A patch of greasy side chains with charges on either side poses an awkward chemical problem. A binder has to cover the nonpolar middle while finding partners for any polar groups it takes away from water. This site, on the sulfur relay protein TusD/DsrE from Marinomonas, is such a patch.

Here is the target, which may be one domain of the full protein: MNYSLFITGSPTASRACHTALDFAEALLSDGAHQIHGVFFYEEAVAIANALAMPPRDECNIRNEWVAFAKQHSVPLYICIAAALRRGELNEAEAKRHEVANHNLAEGFLLEGLGSLISLTSESDRMMRFK

And here is the starting design, a 92-residue minibinder: SSEEEIREKLKKALKNLIEQVGDKEELKELLEQFEDSELLKIFFHQLGKKGKFKDGKWIIPKENREDVKSFLRNVLESEKQNKKRSEILKNQ

Here is the predicted structure of the unmutated complex.
């Protein structure tokens, strides 16, 4: 069955990003299912902030998501409007807004809400985490 | 049949889990709408990282109970929304 994940909970104020990853790993463990994509919205866009540094003795949920996505060829989408509003830019957006720095981690893609609509229509199920 | 037995065992385990984590009235209503045994299997597979299922009962450490409740709520609400979406598509 083809799934997509929709995550809105903050990686630091909720467990949404952690429980979504736990679900994604279980979902793919038996080979019977697929994940078409993962869309981070609202406070969850903070997952892609390359400047967010957890203490050394804690897992880095960003790195775990990037590793999962690379292993399973699952795209990780970050809502561009929510990201920009919260000070997260890739190189292209930094250039377009004429700012010197960018902080979107490698492995994440800035996308509009149209991509969420496409994921919803192209998947059998959408699993929501907040 | 074997599939019906598996579904009933999973529903009993889910009911027991709801009794362990509090807010059982809200989660119990969501459980009554839940029909997908495959999604329950996936859910319980990952829940084993947060607790143990022994002798027909969940044992969820106190420090993990809010995380388990949130996880359970997310899965059940997602299933509810997926059923609504499926019903809308059938009527088009």
């Amino acid at each position: 069955m083809n799934y997509s994940l929709f995550i809105t909970g903050s990686p630091t104020a909720s467990r949404a990003c952690h429980t979504a990853l736990d679900f994604a790993e279980a979902l793919l463990s038996d080979g019977a299912h697929q994940i078409h994509g993962v869309f981070f919205y609202e406070e969850a866009v903070a997952i892609a902030n390359a400047l967010a540094m957890p203490p050394r003795d804690e897992c880095n949920i960003r790195n775990e998501w990037v590793a999962f996505a690379k292993q399973h060829s699952v795209p990780l989408y970050i809502c561009i409007a929510a990201a920009l509003r919260r000070g997260e830019l890739n190189e292209a957006e930094a250039k377009r807004h004429e700012v010197a720095n960018h902080n979107l981690a490698e492995g994440f893609l800035l996308e509009g809400l149209g991509s969420l609509i496409s994921l919803t229509s192209e998947s059998d199920r959408m699993m929501r985490f907040k | 049949s074997s599939e019906e037995e598996i579904r009933e065992k999973l529903k009993k385990a889910l009911k027991n889990l709801i009794e362990q984590v509090g807010d059982k009235e809200e989660l119990k209503e969501l459980l009554e709408q839940f029909e997908d045994s495959e999604l329950l299997k996936i859910f319980f597979h990952q829940l084993g990282k947060k607790g143990k299922f022994k002798d027909g009962k969940w044992i969820i450490p106190k420090e993990n109970r809010e995380d388990v409740k949130s996880f359970l709520r997310n899965v059940l609400e997602s299933e509810k929304q997926n059923k609504k979406r499926s019903e809308i598509l059938k009527n088009q």

The binder lays its third and fourth helices across a target helix bearing F23, A26 and L27 and a strand running from R125 to F129. Every structure and binding verdict here is predicted by computer, and none is measured. Each candidate makes a swap or two in the baseline, the best binder so far.

## Positions 38 and 86

Is E38D/S86E predicted to bind the target more weakly than the starting design, or more strongly? More strongly, most likely.

The binder's loop residue E38 only grazes target H33, and D38 has no steady partner. On helix 4, S86 has no lasting contact, whereas E86 forms a salt bridge with target R125. Binder V75 also gains contact with target M127, while binder F71 leaves target F129. The new bridge is a plausible benefit, but the swaps arrive together. Both enter the baseline.

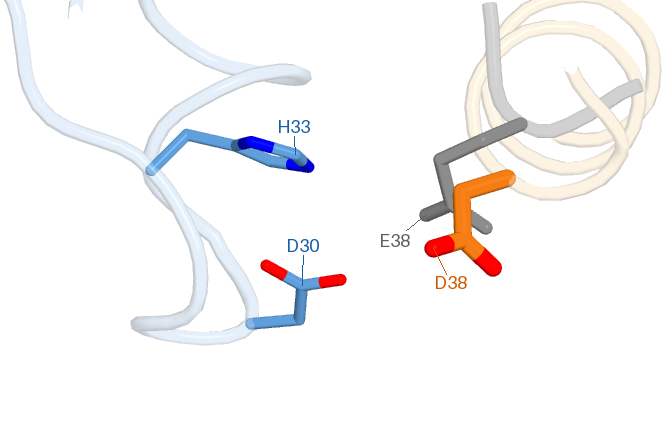
E38D near target D30 and H33, with the old side chain gray, the new one orange and target residues blue. These views use one predicted model apiece and draw its polar contacts as dashes; only those that persist from model to model count as bonds in the text.

## Positions 46 and 85

Is Q46I/R85L better, worse or a tie? A predicted tie, so the baseline stays.

On helix 3, Q46 rests against target D22, while I46 turns to the nonpolar F23 and A26. On helix 4, R85 hydrogen-bonds to the backbone of target T120 and S123, which leucine's side chain cannot do, and L85 merely brushes T120. A gain and a loss may be cancelling.

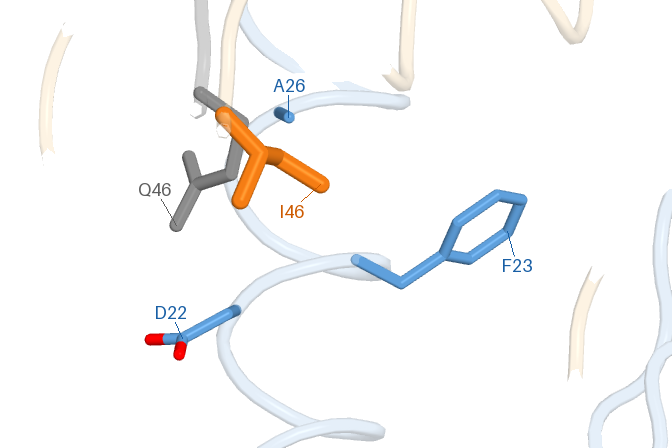
Q46I beside target D22, F23 and A26.

## Leucine at 85

Will R85L alone let the binder engage the target more strongly? No, far less strongly, by the prediction.

The model no longer places the binder with confidence. Losing the arginine's backbone hydrogen bonds is a likely cost. Since the same swap is tolerated alongside Q46I, the isoleucine appears able to compensate.

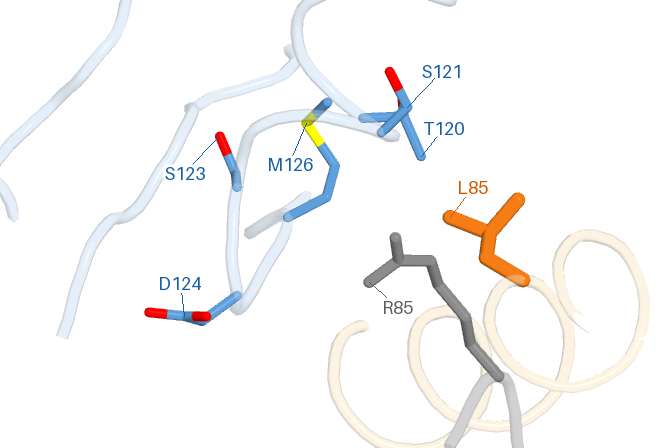
R85L with target T120, S123 and their neighbors.

## Positions 78 and 86

Would S78V/E86F weaken the predicted binding or strengthen it? Most likely weaken it, and by a lot.

In the baseline, S78 on helix 4 sits against target M127 and hydrogen-bonds to the backbone of R128, while E86 pairs with target R125. Valine lacks the hydroxyl and phenylalanine lacks the charge. No reliable pose emerges, and either swap could be responsible.

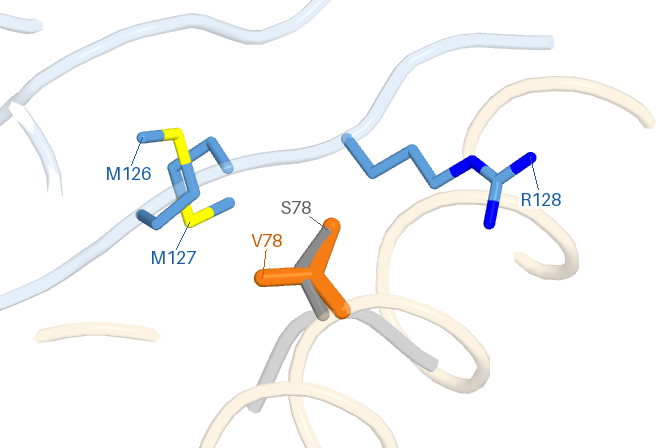
S78V beside target M126, M127 and R128.

## Positions 82 and 86

Better, worse or level: where does N82S/E86G land? Far worse, as modelled, with no trustworthy pose.

N82 on helix 4 lies against target R125 and hydrogen-bonds to the backbone of M126. Serine may be too short to do the same. Glycine gives up the salt bridge from position 86 and tends to loosen helices, so both swaps are suspects.

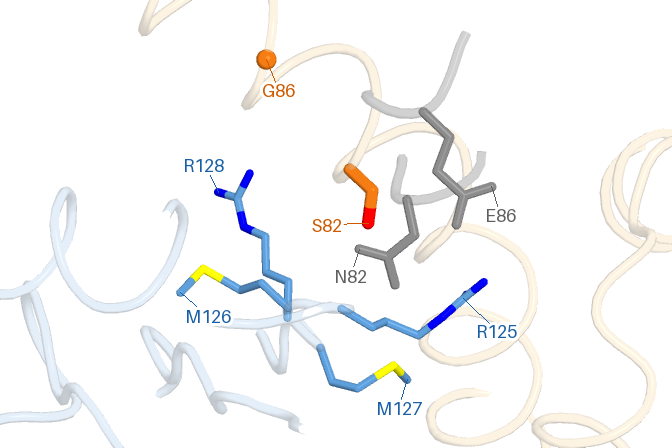
N82S/E86G along target R125 through R128.

## Alanine at 67

Does D67A give the binder a firmer hold? Yes, it is predicted to, and the swap joins the baseline.

D67 on helix 4 forms a salt bridge with target R15, which alanine hardly reaches. Elsewhere, binder Q46 gains a hydrogen bond to target D22, and binder E66 and D38 settle against target R15 and H33, respectively. An exposed salt bridge can be worth little, and alanine suits a helix better than aspartate does, which may explain the result.

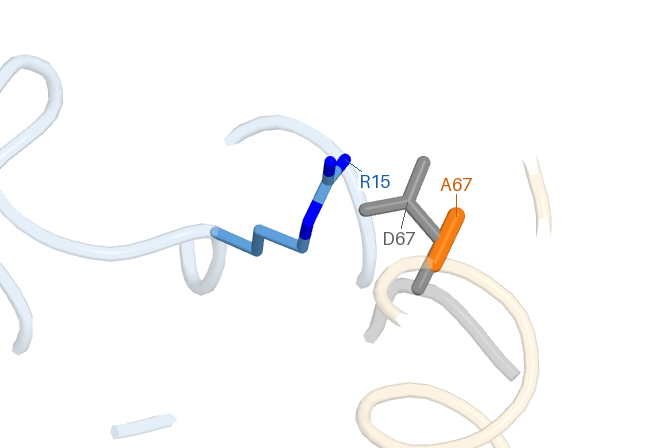
D67A next to target R15.

## Positions 42 and 46

Is I42T/Q46Y expected to be a weaker binder than the baseline, or a stronger one? Stronger, most likely, and both swaps are carried forward.

On helix 3, T42 touches the same target residues as I42: F23, A26 and L27. Threonine keeps isoleucine's branched shape in a smaller side chain. Y46 lies against target D22 without the glutamine's hydrogen bond. The ring may offer a broader surface, but the contacts don't explain the gain or say which swap earns it.

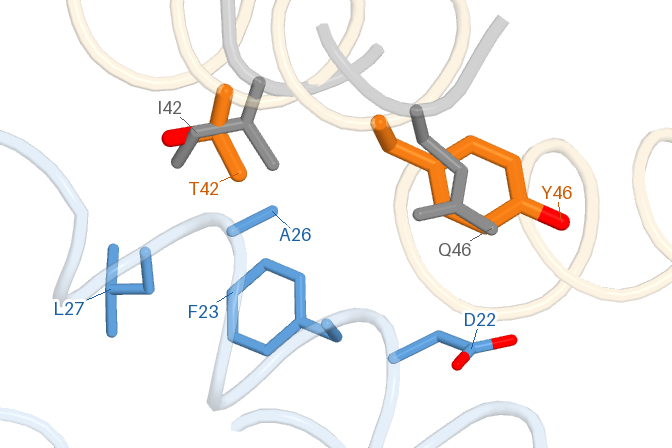
I42T/Q46Y against target D22, F23, A26 and L27.

## Glutamate at 88

Should I88E be called better, worse or even? Better, in the prediction, and it becomes the baseline.

Neither side chain at this helix 4 position makes steady contact with the target, so the effect is presumably indirect. Binder K41 now meets target D30, and binder K49 forms salt bridges with target D22 and E25. Some contacts go, including the bridge from binder K50 to D22. Glutamate may simply suit a spot facing water better than isoleucine.

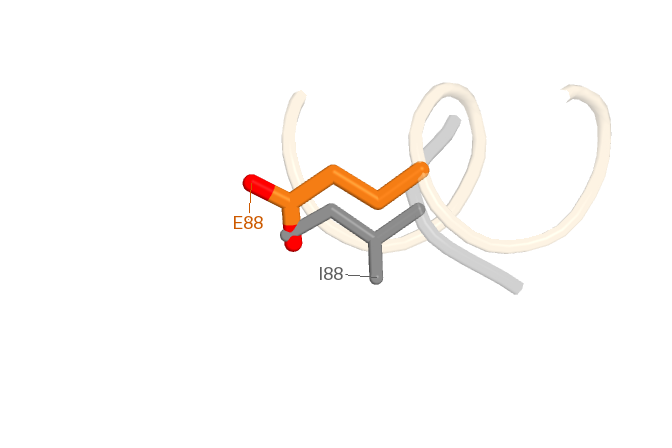
I88E, with no target residue close enough to draw.

## Lysine at 46

Will Y46K tighten the binder's grip? No, the predicted grip is far weaker, and no dependable pose is found.

Y46 rests on target D22, so a positive charge looks like a natural partner. But binder K49 already pairs with that aspartate, and a flexible lysine may be a poor substitute for the ring's flat surface.

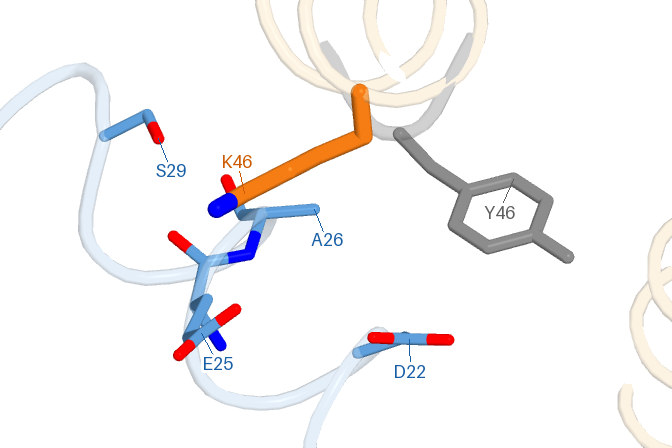
Y46K, laid onto the earlier design's pose, near target D22, E25 and A26.

## Methionine at 41

Is K41M predicted to bind more weakly or more strongly? Much more weakly, in all likelihood.

K41 on helix 3 both leans on target D30 and forms a salt bridge with it. Methionine has similar reach but no charge, and the model cannot settle on a pose. Length alone does not seem to be enough.

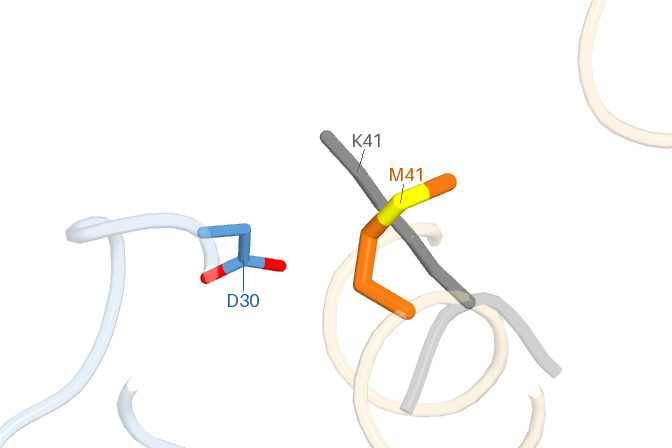
K41M, laid onto the earlier design's pose, beside target D30.

## Positions 41 and 86

Does K41T/E86D come out ahead, behind or tied? Far behind in the prediction, with the binder's placement uncertain.

Threonine cannot keep the salt bridge from binder K41 to target D30. Aspartate preserves the charge of binder E86, which by now only skims target R125. That points toward position 41, though this pair cannot prove it.

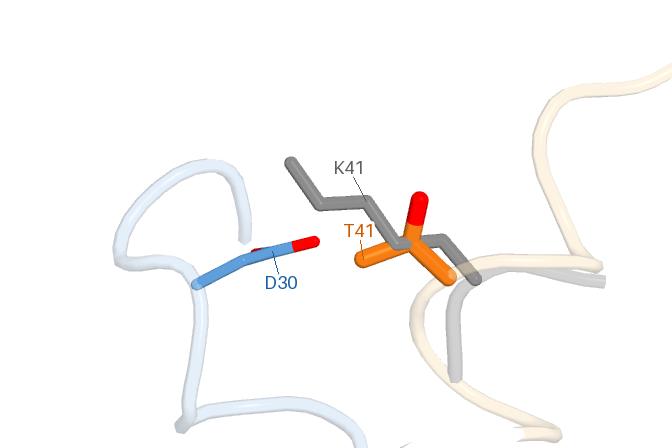
K41T, laid onto the earlier design's pose, beside target D30.

## Positions 49 and 81

Can K49M/Q81M make the binder engage more strongly? No, it is expected to engage far less strongly.

The binder adopts a different pose. K49 on helix 3 bridges target D22 and E25 in the baseline, whereas M49 ends up against target F6, T8, R128 and K130. On helix 4, Q81 just reaches target R128, and M81 has no steady contact. The lysine's charge probably helps orient the binder, although the second swap may contribute.

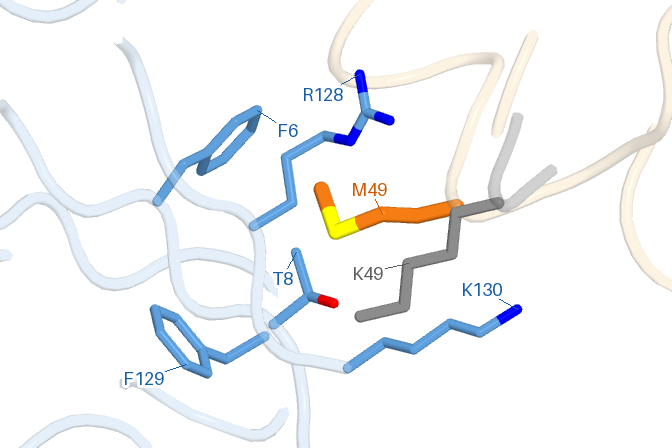
K49M, with the old binder laid onto the new pose, near target F6, T8, R128 and K130.

## Glutamate at 74

Would N74E loosen the complex or tighten it? The prediction has it much looser.

Like N74, this helix 4 glutamate touches target F129 and hydrogen-bonds to the backbone of K130, and it also reaches T19. Over on helix 3, however, K41 loses its packing on target D30, and K49 loses its bridges to target D22 and E25. The longer, charged side chain may shift the binder enough to disturb them.

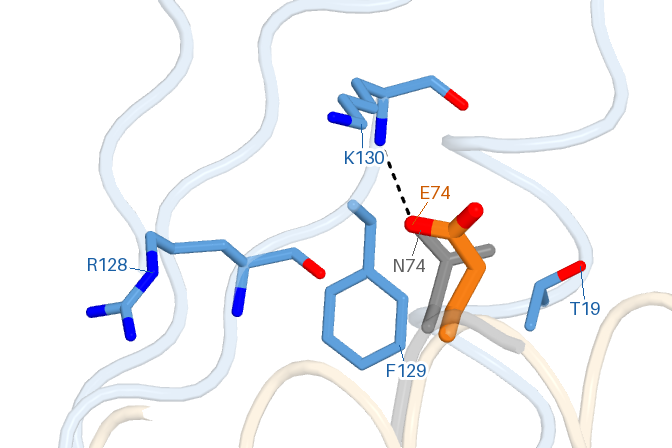
N74E among target T19, F129 and K130.

## Glutamate at 46

Is Y46E an improvement, a setback or a draw? A large predicted setback, with no convincing pose.

The swap replaces the ring lying on target D22 with a like charge, so repulsion is plausible. Lysine also fares badly here, though, which suggests more broadly that this position prefers an uncharged side chain that can pack.

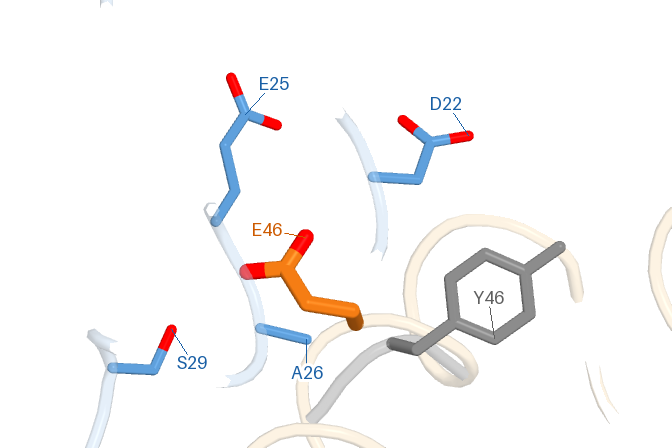
Y46E, laid onto the earlier design's pose, near target D22, E25 and A26.

## Positions 66 and 81

Will E66K/Q81L strengthen the interaction? No, it is computed to be far weaker.

Both positions lie on helix 4. K66, like E66, only grazes target R15, but now with a matching charge. L81 makes fuller contact with target R128 than Q81 does. Meanwhile binder K49 loses its bridge to target D22, and binder K50 gains one. These modest shifts don't clearly account for so large a drop.

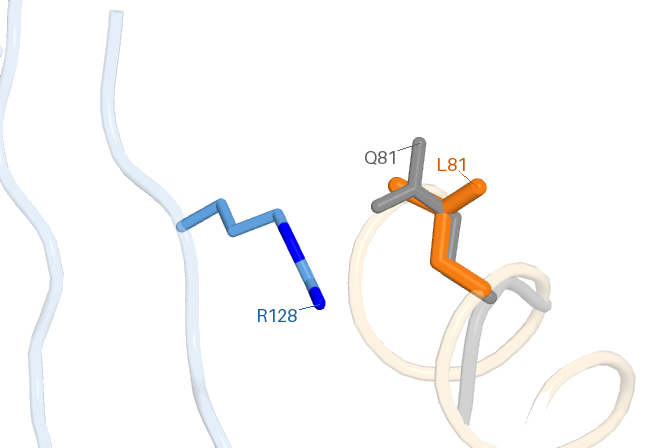
Q81L beside target R128.

## Histidine at 41

Is K41H expected to bind less tightly than the baseline, or more? Far less, the prediction says, and its pose is unresolved.

Histidine is shorter than lysine and mostly uncharged at neutral pH, so it probably cannot sustain the salt bridge with target D30.

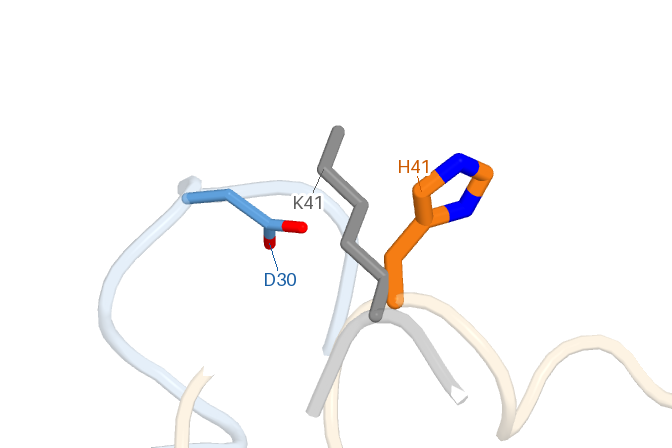
K41H next to target D30.

## Tyrosine at 71

Does F71Y rate as better, worse or the same? Far worse, according to the prediction.

F71 on helix 4 rests on target F23, and Y71 keeps that contact while adding target T19. Binder K50 and E79 gain salt bridges, but helix 3 loses contacts from K41, H45 and K49 to target D30, S29 and D22, respectively. Making room for the hydroxyl may nudge that helix out of place.

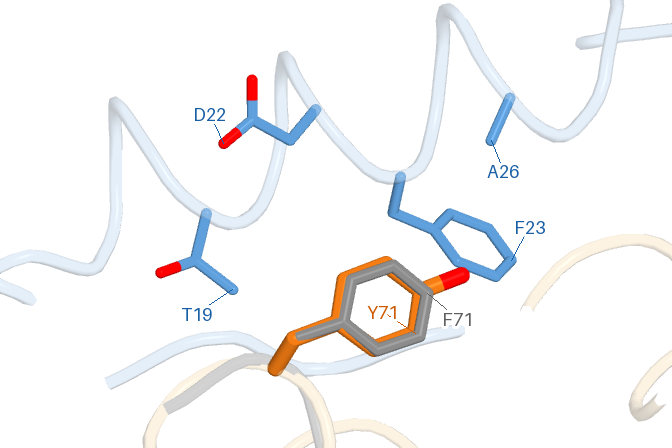
F71Y among target T19, D22, F23 and A26.

## Serine at 41

Will K41S help the binder hold on more strongly? No, its predicted hold is far weaker, without a credible pose.

Serine has neither the reach nor the charge that K41 brings to target D30. Every replacement tried here gives up that charge and fares badly, suggesting that the salt bridge matters.

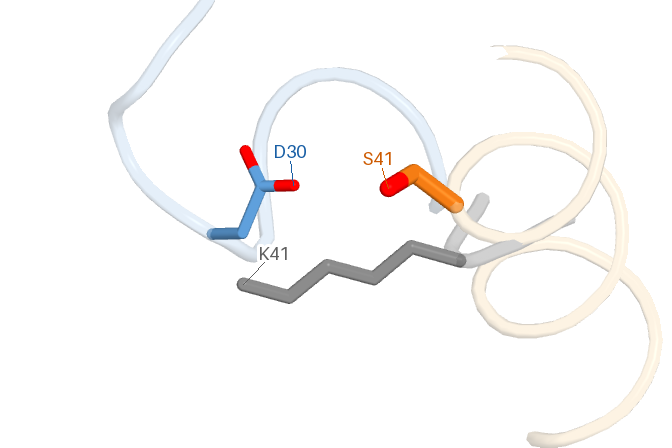
K41S, laid onto the earlier design's pose, beside target D30.

## What this target wants

The best design carries E38D/I42T/Q46Y/D67A/S86E/I88E. It is predicted to bind far better than the start, with a confidently modelled interface.

Its sequence is: SSEEEIREKLKKALKNLIEQVGDKEELKELLEQFEDSDLLKTFFHYLGKKGKFKDGKWIIPKENREAVKSFLRNVLESEKQNKKREEELKNQ

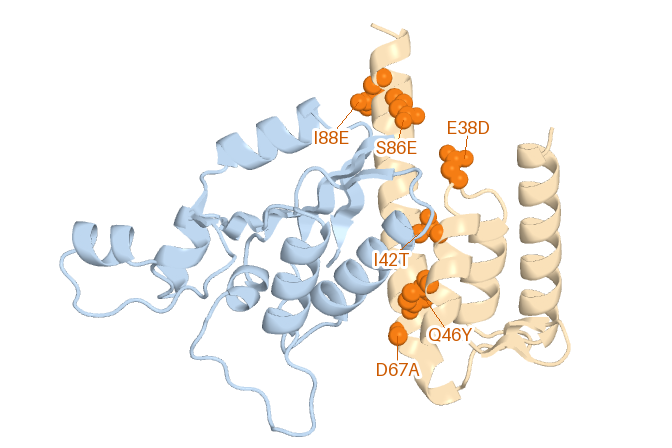
The final complex, with the target pale blue, the binder pale orange and side chains that differ from the start as orange spheres.

The predictions favor a snug cover for the target's nonpolar middle. Binder L39, T42, F71 and V75 gather around target F23, with T42 also reaching A26 and L27, and V75 reaching M127. Position 71 does better without a hydroxyl.

Along the acidic rim, they favor long, positive side chains: binder K41 for target D30, and binder K49 for target D22 and E25. Nearby, position 46 does best with an uncharged residue such as tyrosine.

Along the target's strand, they favor keeping the small, neutral, polar N74, S78 and N82 of the binder, which hydrogen-bond to the backbone of target K130, R128 and M126, though only position 74 is tested alone. Binder D38 ends up supplying the salt bridge to target R125. Binder R85 is worth keeping on its earlier showing, even though it is not among the final contacts.

A salt bridge from position 67 to target R15 appears dispensable, with alanine preferred there, and glutamate beats isoleucine away from the interface at 88. The changes the predictions most discourage are neutralizing the rim lysines, putting either charge at 46, and adding bulk at 71 or 74, where an extra local contact comes with losses along helix 3.